# Minibinder mutations against a nuclear transport factor 2 family protein

Target, a nuclear transport factor 2 family protein: MTKAEAYVDAWRLGYKGDFFLVDQIYHVDYKSFDYRTGIEANLEDDKVITSTLNAVMTIGHFQIIYESEEFLCIECFVKRNYTEISGSEPDYAVRITAVHYQDGKIIAQKTSTNPLDFDPSEYFEWNWEDYE

Starting binder: MDRDELKEELRDVLGDDAEEIVDEYMDELEEAGVDEDFLYKLVVVARFFKKAQDNGALDRDEIAKMLEAIIKKAQ

Backbone model:
Amino acid sequence: MTKAEAYVDAWRLGYKGDFFLVDQIYHVDYKSFDYRTGIEANLEDDKVITSTLNAVMTIGHFQIIYESEEFLCIECFVKRNYTEISGSEPDYAVRITAVHYQDGKIIAQKTSTNPLDFDPSEYFEWNWEDYE
Amino acid sequence: MDRDELKEELRDVLGDDAEEIVDEYMDELEEAGVDEDFLYKLVVVARFFKKAQDNGALDRDEIAKMLEAIIKKAQ
């Protein structure tokens, strides 16, 4: 199993509140940083935020940019849907995460999130329904 | 923290926005019997949203919509 496969498998479950795989891949000293928000967090906060935002967000397709023994760069697409709440159109973003490993565990993640003015599922030919 | 402490923390985190976002839904949450675990999650997420707002990454309308969606999904 590659680092990318383990990461994707973990967060597909973690996004829905099942952290069994998440708990196996993270270093005890892990910290995350988000360049868009300026927020540094620990794993417990990341779990809570990700699984709680499930209510409004869908994490779409993951795309591996680069993988090595100590590093993973991965992107994913995110949709925020407010139609049931406000009738507003969904919005989209891309998240690029640089994942650093120590002793085979993730010790740091740094994320950049950029808004998109197009639906990436149409451009890259996949379906949001497969990821809900 | 108990329910009352978590509700006060949520108000403190949201500040002036609390009247618009939290007070509208707080009575509904009270009547539904929402547990301490859910209130804790709201506090964590609200802190995240407010830091993002302070850095210009989210605005008040986005925060209100996301919190509303989270609260309604819990019901």

All structures and mutation effects here came from comparing predicted complexes, not from measurement.

## 1. A52→L/K73→R

In the modelled complex, the A52→L/K73→R mutant bound far less favorably than the starting design, which remained the running best. Binder A52 had rested against target T37, and K73 against target A55, but the mutant could not be placed with confidence. Leucine may have been too bulky for the alanine's space, although arginine could also have contributed.

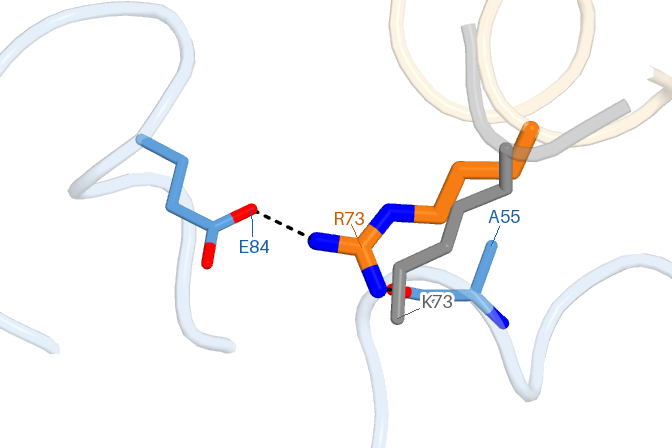
K73→R with target A55 and E84; close-ups show the old side chain in gray, the new one in orange and target residues in blue. Only one of the repeated predictions is pictured each time, with dashes for its possible hydrogen bonds; only those that persist from model to model count as bonds in the text.

## 2. K41→P/K73→F

K41→P/K73→F was predicted to underperform the running best by a wide margin. The binder's lysines had touched target V48 and A55, respectively, and without them no reliable binding position emerged. Proline may have distorted helix 3, while phenylalanine put a rigid ring in place of a flexible chain.

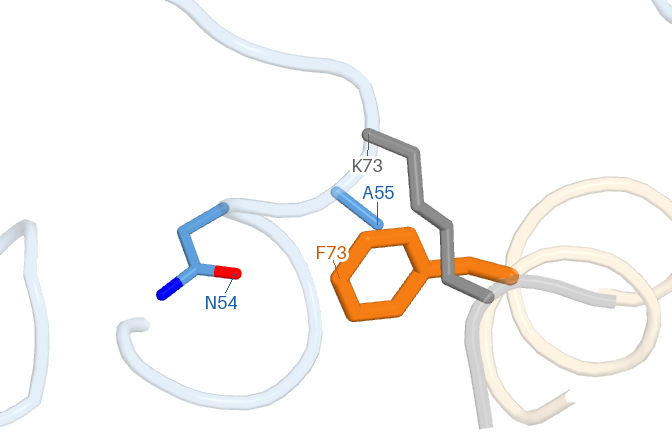
K73→F with target N54 and A55.

## 3. K41→R/F48→Y/A69→G

Spanning binder helices 3 and 4, K41→R/F48→Y/A69→G was predicted to strengthen binding, and it became the running best. R41 kept the lysine's contact with target V48 and also reached T52. Y48 lay against target I39 and I49 as phenylalanine had, preserving an aromatic ring on these hydrophobic side chains. G69 only grazed target A55, V56 and I85, whereas alanine had nestled against the latter two. Arginine's reach or a closer approach of helix 4 might explain the gain, but no mutation was isolated.

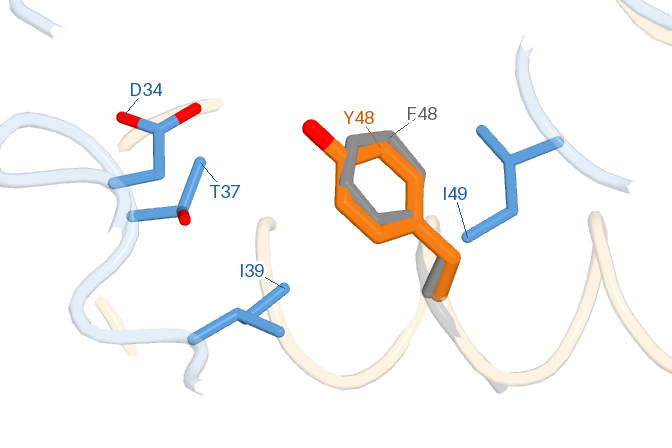
F48→Y with target D34, T37, I39 and I49.

## 4. Y40→G/F49→K/N55→F

The Y40→G/F49→K/N55→F mutant had much less favorable computed binding than the running best and was dropped. Its position on the target was uncertain. Binder F49 had covered target L53, and N55 had hydrogen-bonded to the backbone of target T37. Lysine brought charge to a hydrophobic contact, and phenylalanine could not make asparagine's side-chain bond. Y40 had no persistent target contact, though glycine may have weakened its helix.

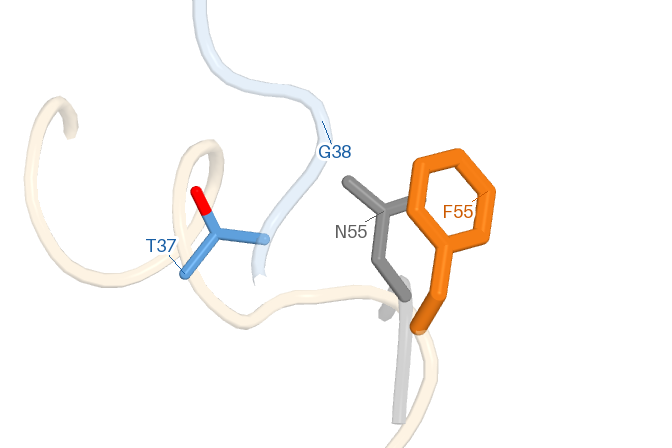
N55→F, overlaid on the earlier design's pose, with target T37 and G38.

## 5. Y48→I/K51→W/K65→W

Y48→I/K51→W/K65→W fell far short of the running best in the predictions and was discarded. Binder Y48 and K51 had both leaned on target I39, with Y48 also meeting I49, while K65 lay along target Y82. The mutant had no dependable docking arrangement, suggesting that added hydrophobic bulk could not substitute for a matching shape.

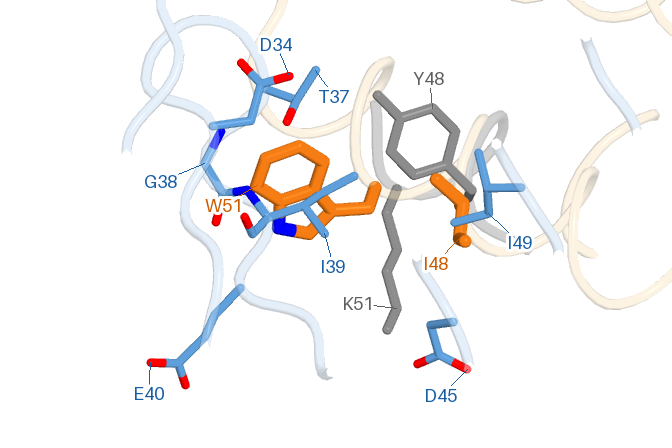
K51→W and Y48→I, overlaid on the earlier design's pose, with target residues including I39 and I49.

## 6. V44→T/A57→L/E62→T

Covering two binder helices and the loop between them, V44→T/A57→L/E62→T was predicted to weaken binding sharply and was not kept. No trustworthy complex resulted. Threonine introduced a hydroxyl where V44 had met target V48 and I49, and leucine enlarged the residue beside target R36 and T37. E62→T removed the charge needed for a salt bridge to target R80. Any of these could have been costly.

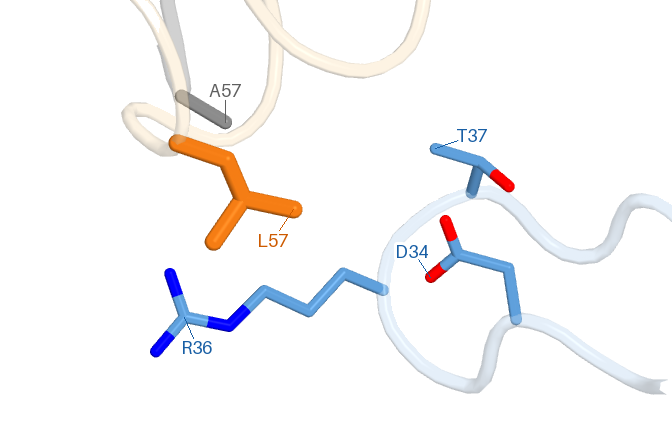
A57→L with target D34, R36 and T37.

## 7. N55→T/K65→G/K73→M

In the models, N55→T/K65→G/K73→M bound far less favorably than the running best, which stood. The binder could no longer be positioned reliably. Threonine may have been too short to reproduce N55's bond to the target T37 backbone. Glycine removed the side chain that had met target Y82, and methionine removed the charge beside target A55.

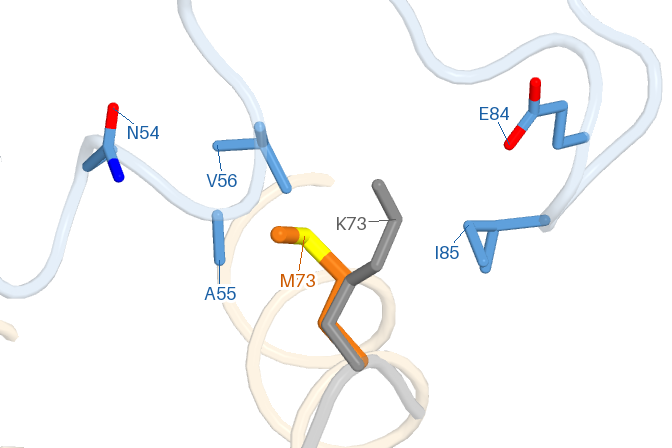
K73→M, overlaid on the earlier design's pose, with target residues including A55 and V56.

## 8. R41→K/F49→R/A57→I

R41→K/F49→R/A57→I was expected to perform far below the running best and was set aside, with its binding position unresolved. Binder R41 had touched target V48 and T52, but the starting design had docked with lysine there. The likelier causes were therefore a charged arginine against target L53 or a branched isoleucine beside target R36 and T37.

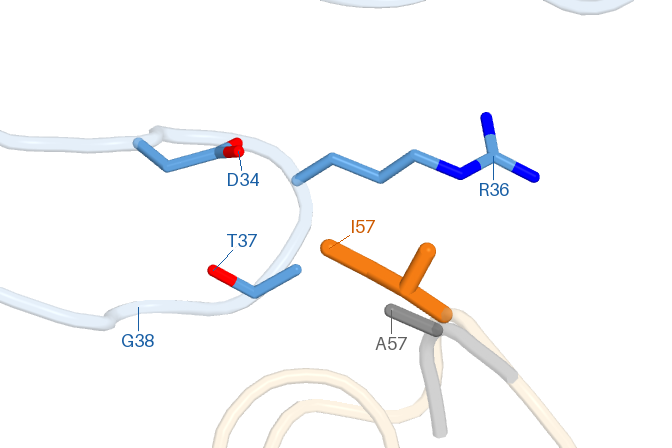
A57→I, overlaid on the earlier design's pose, with target D34, R36, T37 and G38.

## 9. R41→A/F49→N/K65→Y

At three binder contact positions, R41→A/F49→N/K65→Y greatly weakened predicted binding and was not adopted. The prediction gave no clear placement. Alanine lacked R41's reach toward target V48 and T52, asparagine offered a small polar group to target L53, and tyrosine changed the shape facing target Y82. Lost hydrophobic coverage along helix 3 was a plausible cause.

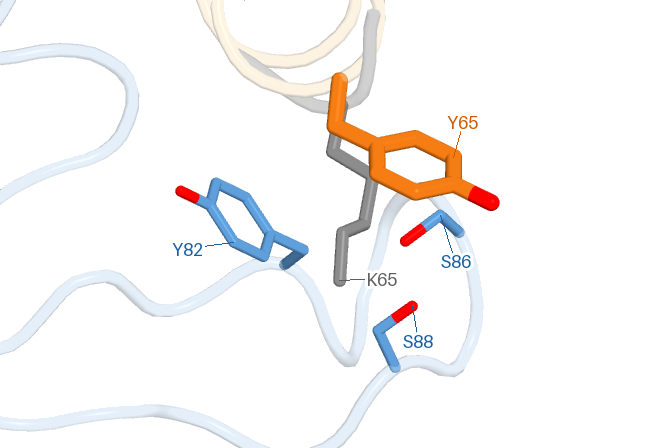
K65→Y, overlaid on the earlier design's pose, with target Y82, S86 and S88.

## 10. K51→S/A52→L/K72→F

The K51→S/A52→L/K72→F mutant was modelled as binding far less favorably, so the running best was unchanged. Serine shortened the binder side chain on target I39, and phenylalanine replaced a lysine that had only brushed target I85. As in mutant 1, a design with L52 had no credible docked position. That repetition suggested limited room beside target T37, without proving it.

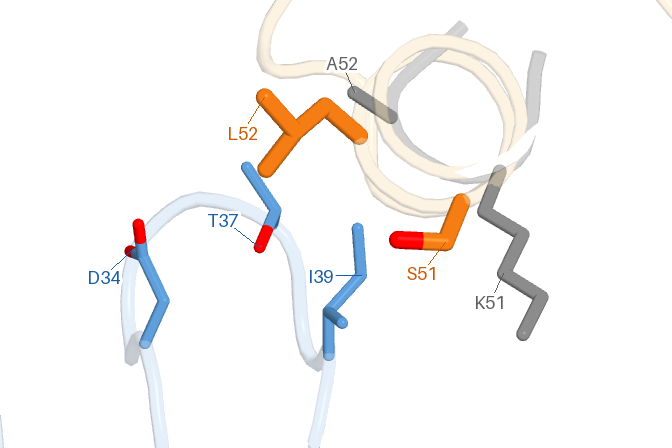
A52→L and K51→S, overlaid on the earlier design's pose, with target D34, T37 and I39.

## 11. F49→L/E62→K/K73→Q

F49→L/E62→K/K73→Q trailed the running best badly in the predictions and was dropped. Its orientation on the target was undetermined. Lysine at binder position 62 would be expected to repel target R80, the glutamate's former partner. Leucine preserved hydrophobic character opposite target L53 but lost the ring, and glutamine removed the charge near target A55. The charge reversal was an obvious suspect, though not tested alone.

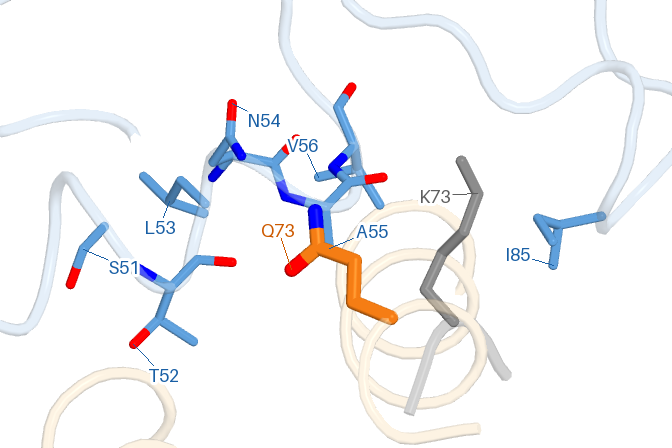
K73→Q, overlaid on the earlier design's pose, with target residues including N54, A55 and V56.

## 12. R3→K/Y25→F

In binder helices 1 and 2, R3→K/Y25→F was predicted to strengthen binding and was carried forward as the running best. Neither position contacted the target consistently, before or after. Elsewhere, binder R41 gained a hydrogen bond to target T52. These conservative mutations may have adjusted the binder's own packing, but any benefit appeared indirect.

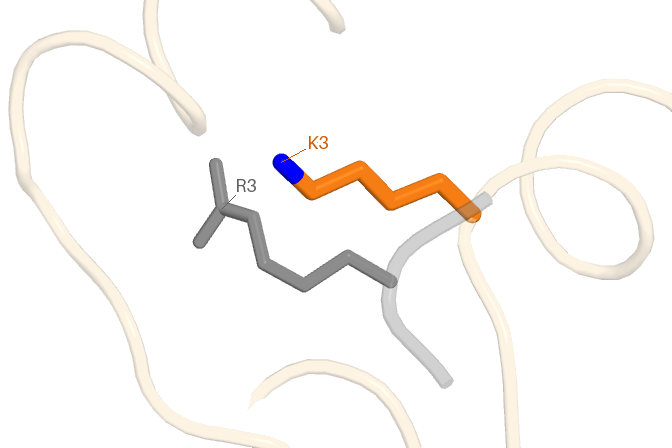
R3→K, with no target residue close enough to draw.

## 13. A52→S/A57→G/M66→Q

Computed binding was far less favorable for A52→S/A57→G/M66→Q than for the running best, which was retained. Binder S52 skimmed target R36 and T37, much as alanine had skimmed T37. A57 had pressed against target R36 and hydrogen-bonded to it through its backbone, whereas glycine kept only a faint contact. Q66 still met target V56 and Y82, but brought a polar amide to a surface probably better suited to methionine. The bond from R41 to target T52 and the salt bridge from E62 to target R80 also disappeared, suggesting a wider loosening.

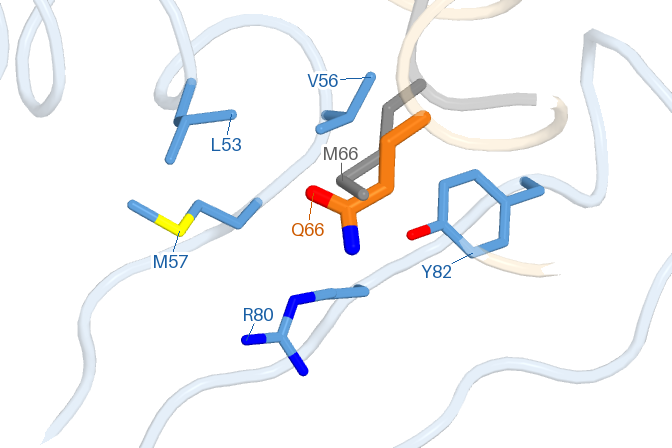
M66→Q with target L53, V56, M57, R80 and Y82.

## 14. L29→M/D37→Y/V43→S

L29→M/D37→Y/V43→S was predicted to outperform the running best and replaced it. None of these positions in binder helices 2 and 3 made a lasting target contact in either design, so the contacts did not explain the gain. Binder R41 even lost its hydrogen bond to target T52, which suggested that this bond was dispensable.

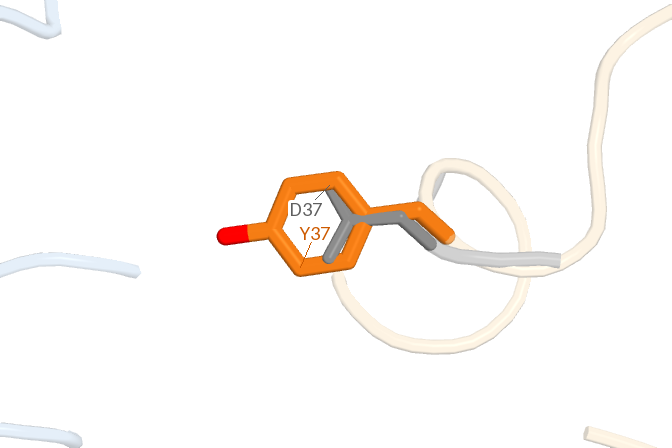
D37→Y, with no target residue close enough to draw.

## 15. D2→A/D4→E/K72→R

Near the two ends of the binder, D2→A/D4→E/K72→R left predicted binding about as it was and was not carried forward. Positions 2 and 4 stayed clear of the target. K72 had no stable contact in the running best, while arginine hydrogen-bonded to the backbone of target E84. Binder I70 also gained contact with target A55, without an evident net benefit.

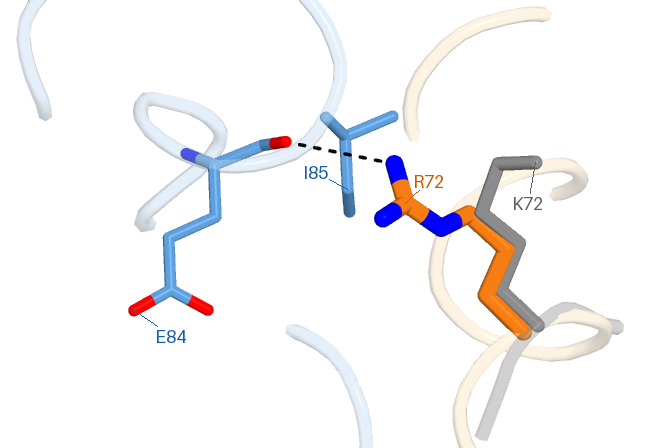
K72→R with target E84 and I85.

## 16. E31→A/K72→R

In the modelled complex, E31→A/K72→R bound about as favorably as the running best, which stayed in place. Binder position 31 remained out of contact. R72 again bonded to the target E84 backbone and now lay against I85 too, while binder N55 gained a bond to the target R36 backbone. Arginine seemed tolerated, but its bond may have done little more than replace one to water.

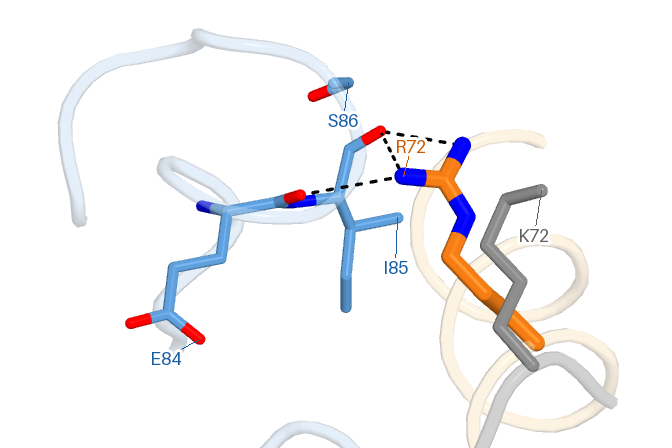
K72→R with target E84, I85 and S86.

## 17. K51→R/E68→N/G69→S

K51→R/E68→N/G69→S was predicted to underperform the running best and was not kept. Binder R51 preserved the contact with target I39. N68 traded glutamate's contact with target I85 for contact and a hydrogen bond with E84. S69, replacing a glycine that had hardly touched the target, met V56 and bonded to the T83 backbone. Elsewhere, binder N55 bonded to the target R36 backbone, and K65 and I70 reached target I85 and A55, respectively. These additions did not explain the decline, though placing polar groups near V56 and I85 may have carried a cost.

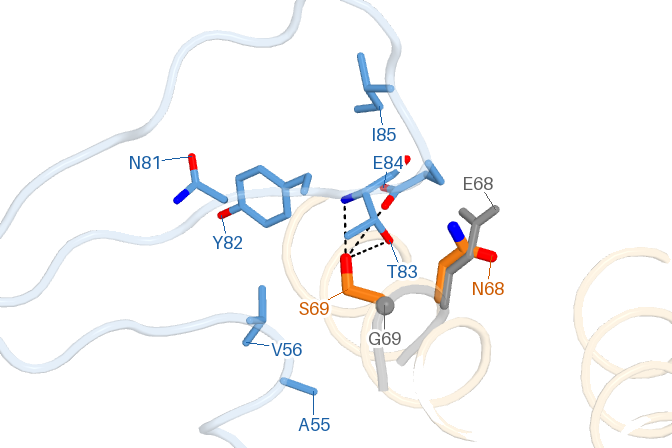
G69→S and E68→N with target residues including V56, T83, E84 and I85.

## 18. M1→S/L39→Y/K65→G

Spread along the binder, M1→S/L39→Y/K65→G left predicted binding essentially unchanged, and the running best was retained. Positions 1 and 39 had no regular target contact before or after. G65 lost lysine's hydrogen bond to target S88 and most of its contact with Y82. Meanwhile, binder N55 bonded to the target R36 backbone and I70 reached target V56, perhaps compensating. K65 thus seemed dispensable in this background, casting doubt on its role in mutant 7's outcome.

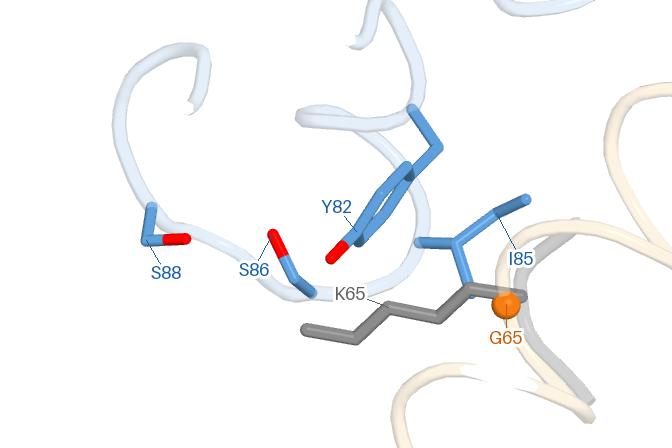
K65→G with target Y82, I85, S86 and S88.

## The final design and what the target favors

Mutant 14 was the best overall, carrying R3→K/Y25→F/L29→M/D37→Y/K41→R/V43→S/F48→Y/A69→G. Its interface was modelled confidently, and its predicted binding was far better than the starting design's.

Final binder: MDKDELKEELRDVLGDDAEEIVDEFMDEMEEAGVDEYFLYRLSVVARYFKKAQDNGALDRDEIAKMLEGIIKKAQ

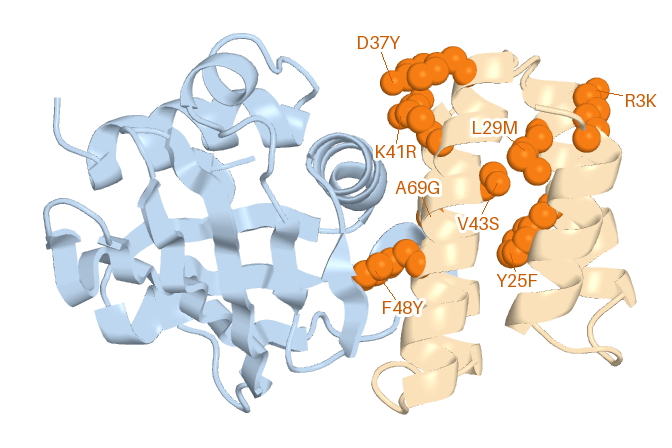
The final complex, with the target in pale blue, the binder in pale orange and side chains that differ from the start as orange spheres.

The predictions favored hydrophobic coverage from binder helix 3: valines at 44 and 45 against target V48, I49 and T52, and aromatics at 48 and 49 against target I39, I49 and L53. Long side chains at binder 41 and 51 flanked these, on target V48 and I39. Beside target R36 and T37, the favored arrangement was alanine at binder 52 and 57, with N55 bonding to the target backbone.

On helix 4, the predictions favored an acidic residue at binder 62 for target R80, hydrophobic M66 for target V56 and Y82, and I70 for target T52. The best design also had E68 against target I85, glycine at 69, and K73 bonding to the backbone of target A55. Binder 65 and 72 appeared more forgiving, and two of the improvements came from positions outside the interface.

The predictions argued against bulk at binder 52 or 57, polar residues at 44, 49 or 66, proline at 41, and replacing N55, E62 or K73. Each warning rested on combined mutations, so individual blame remained uncertain. Extra hydrogen bonds around target T83 and E84 brought no predicted advantage.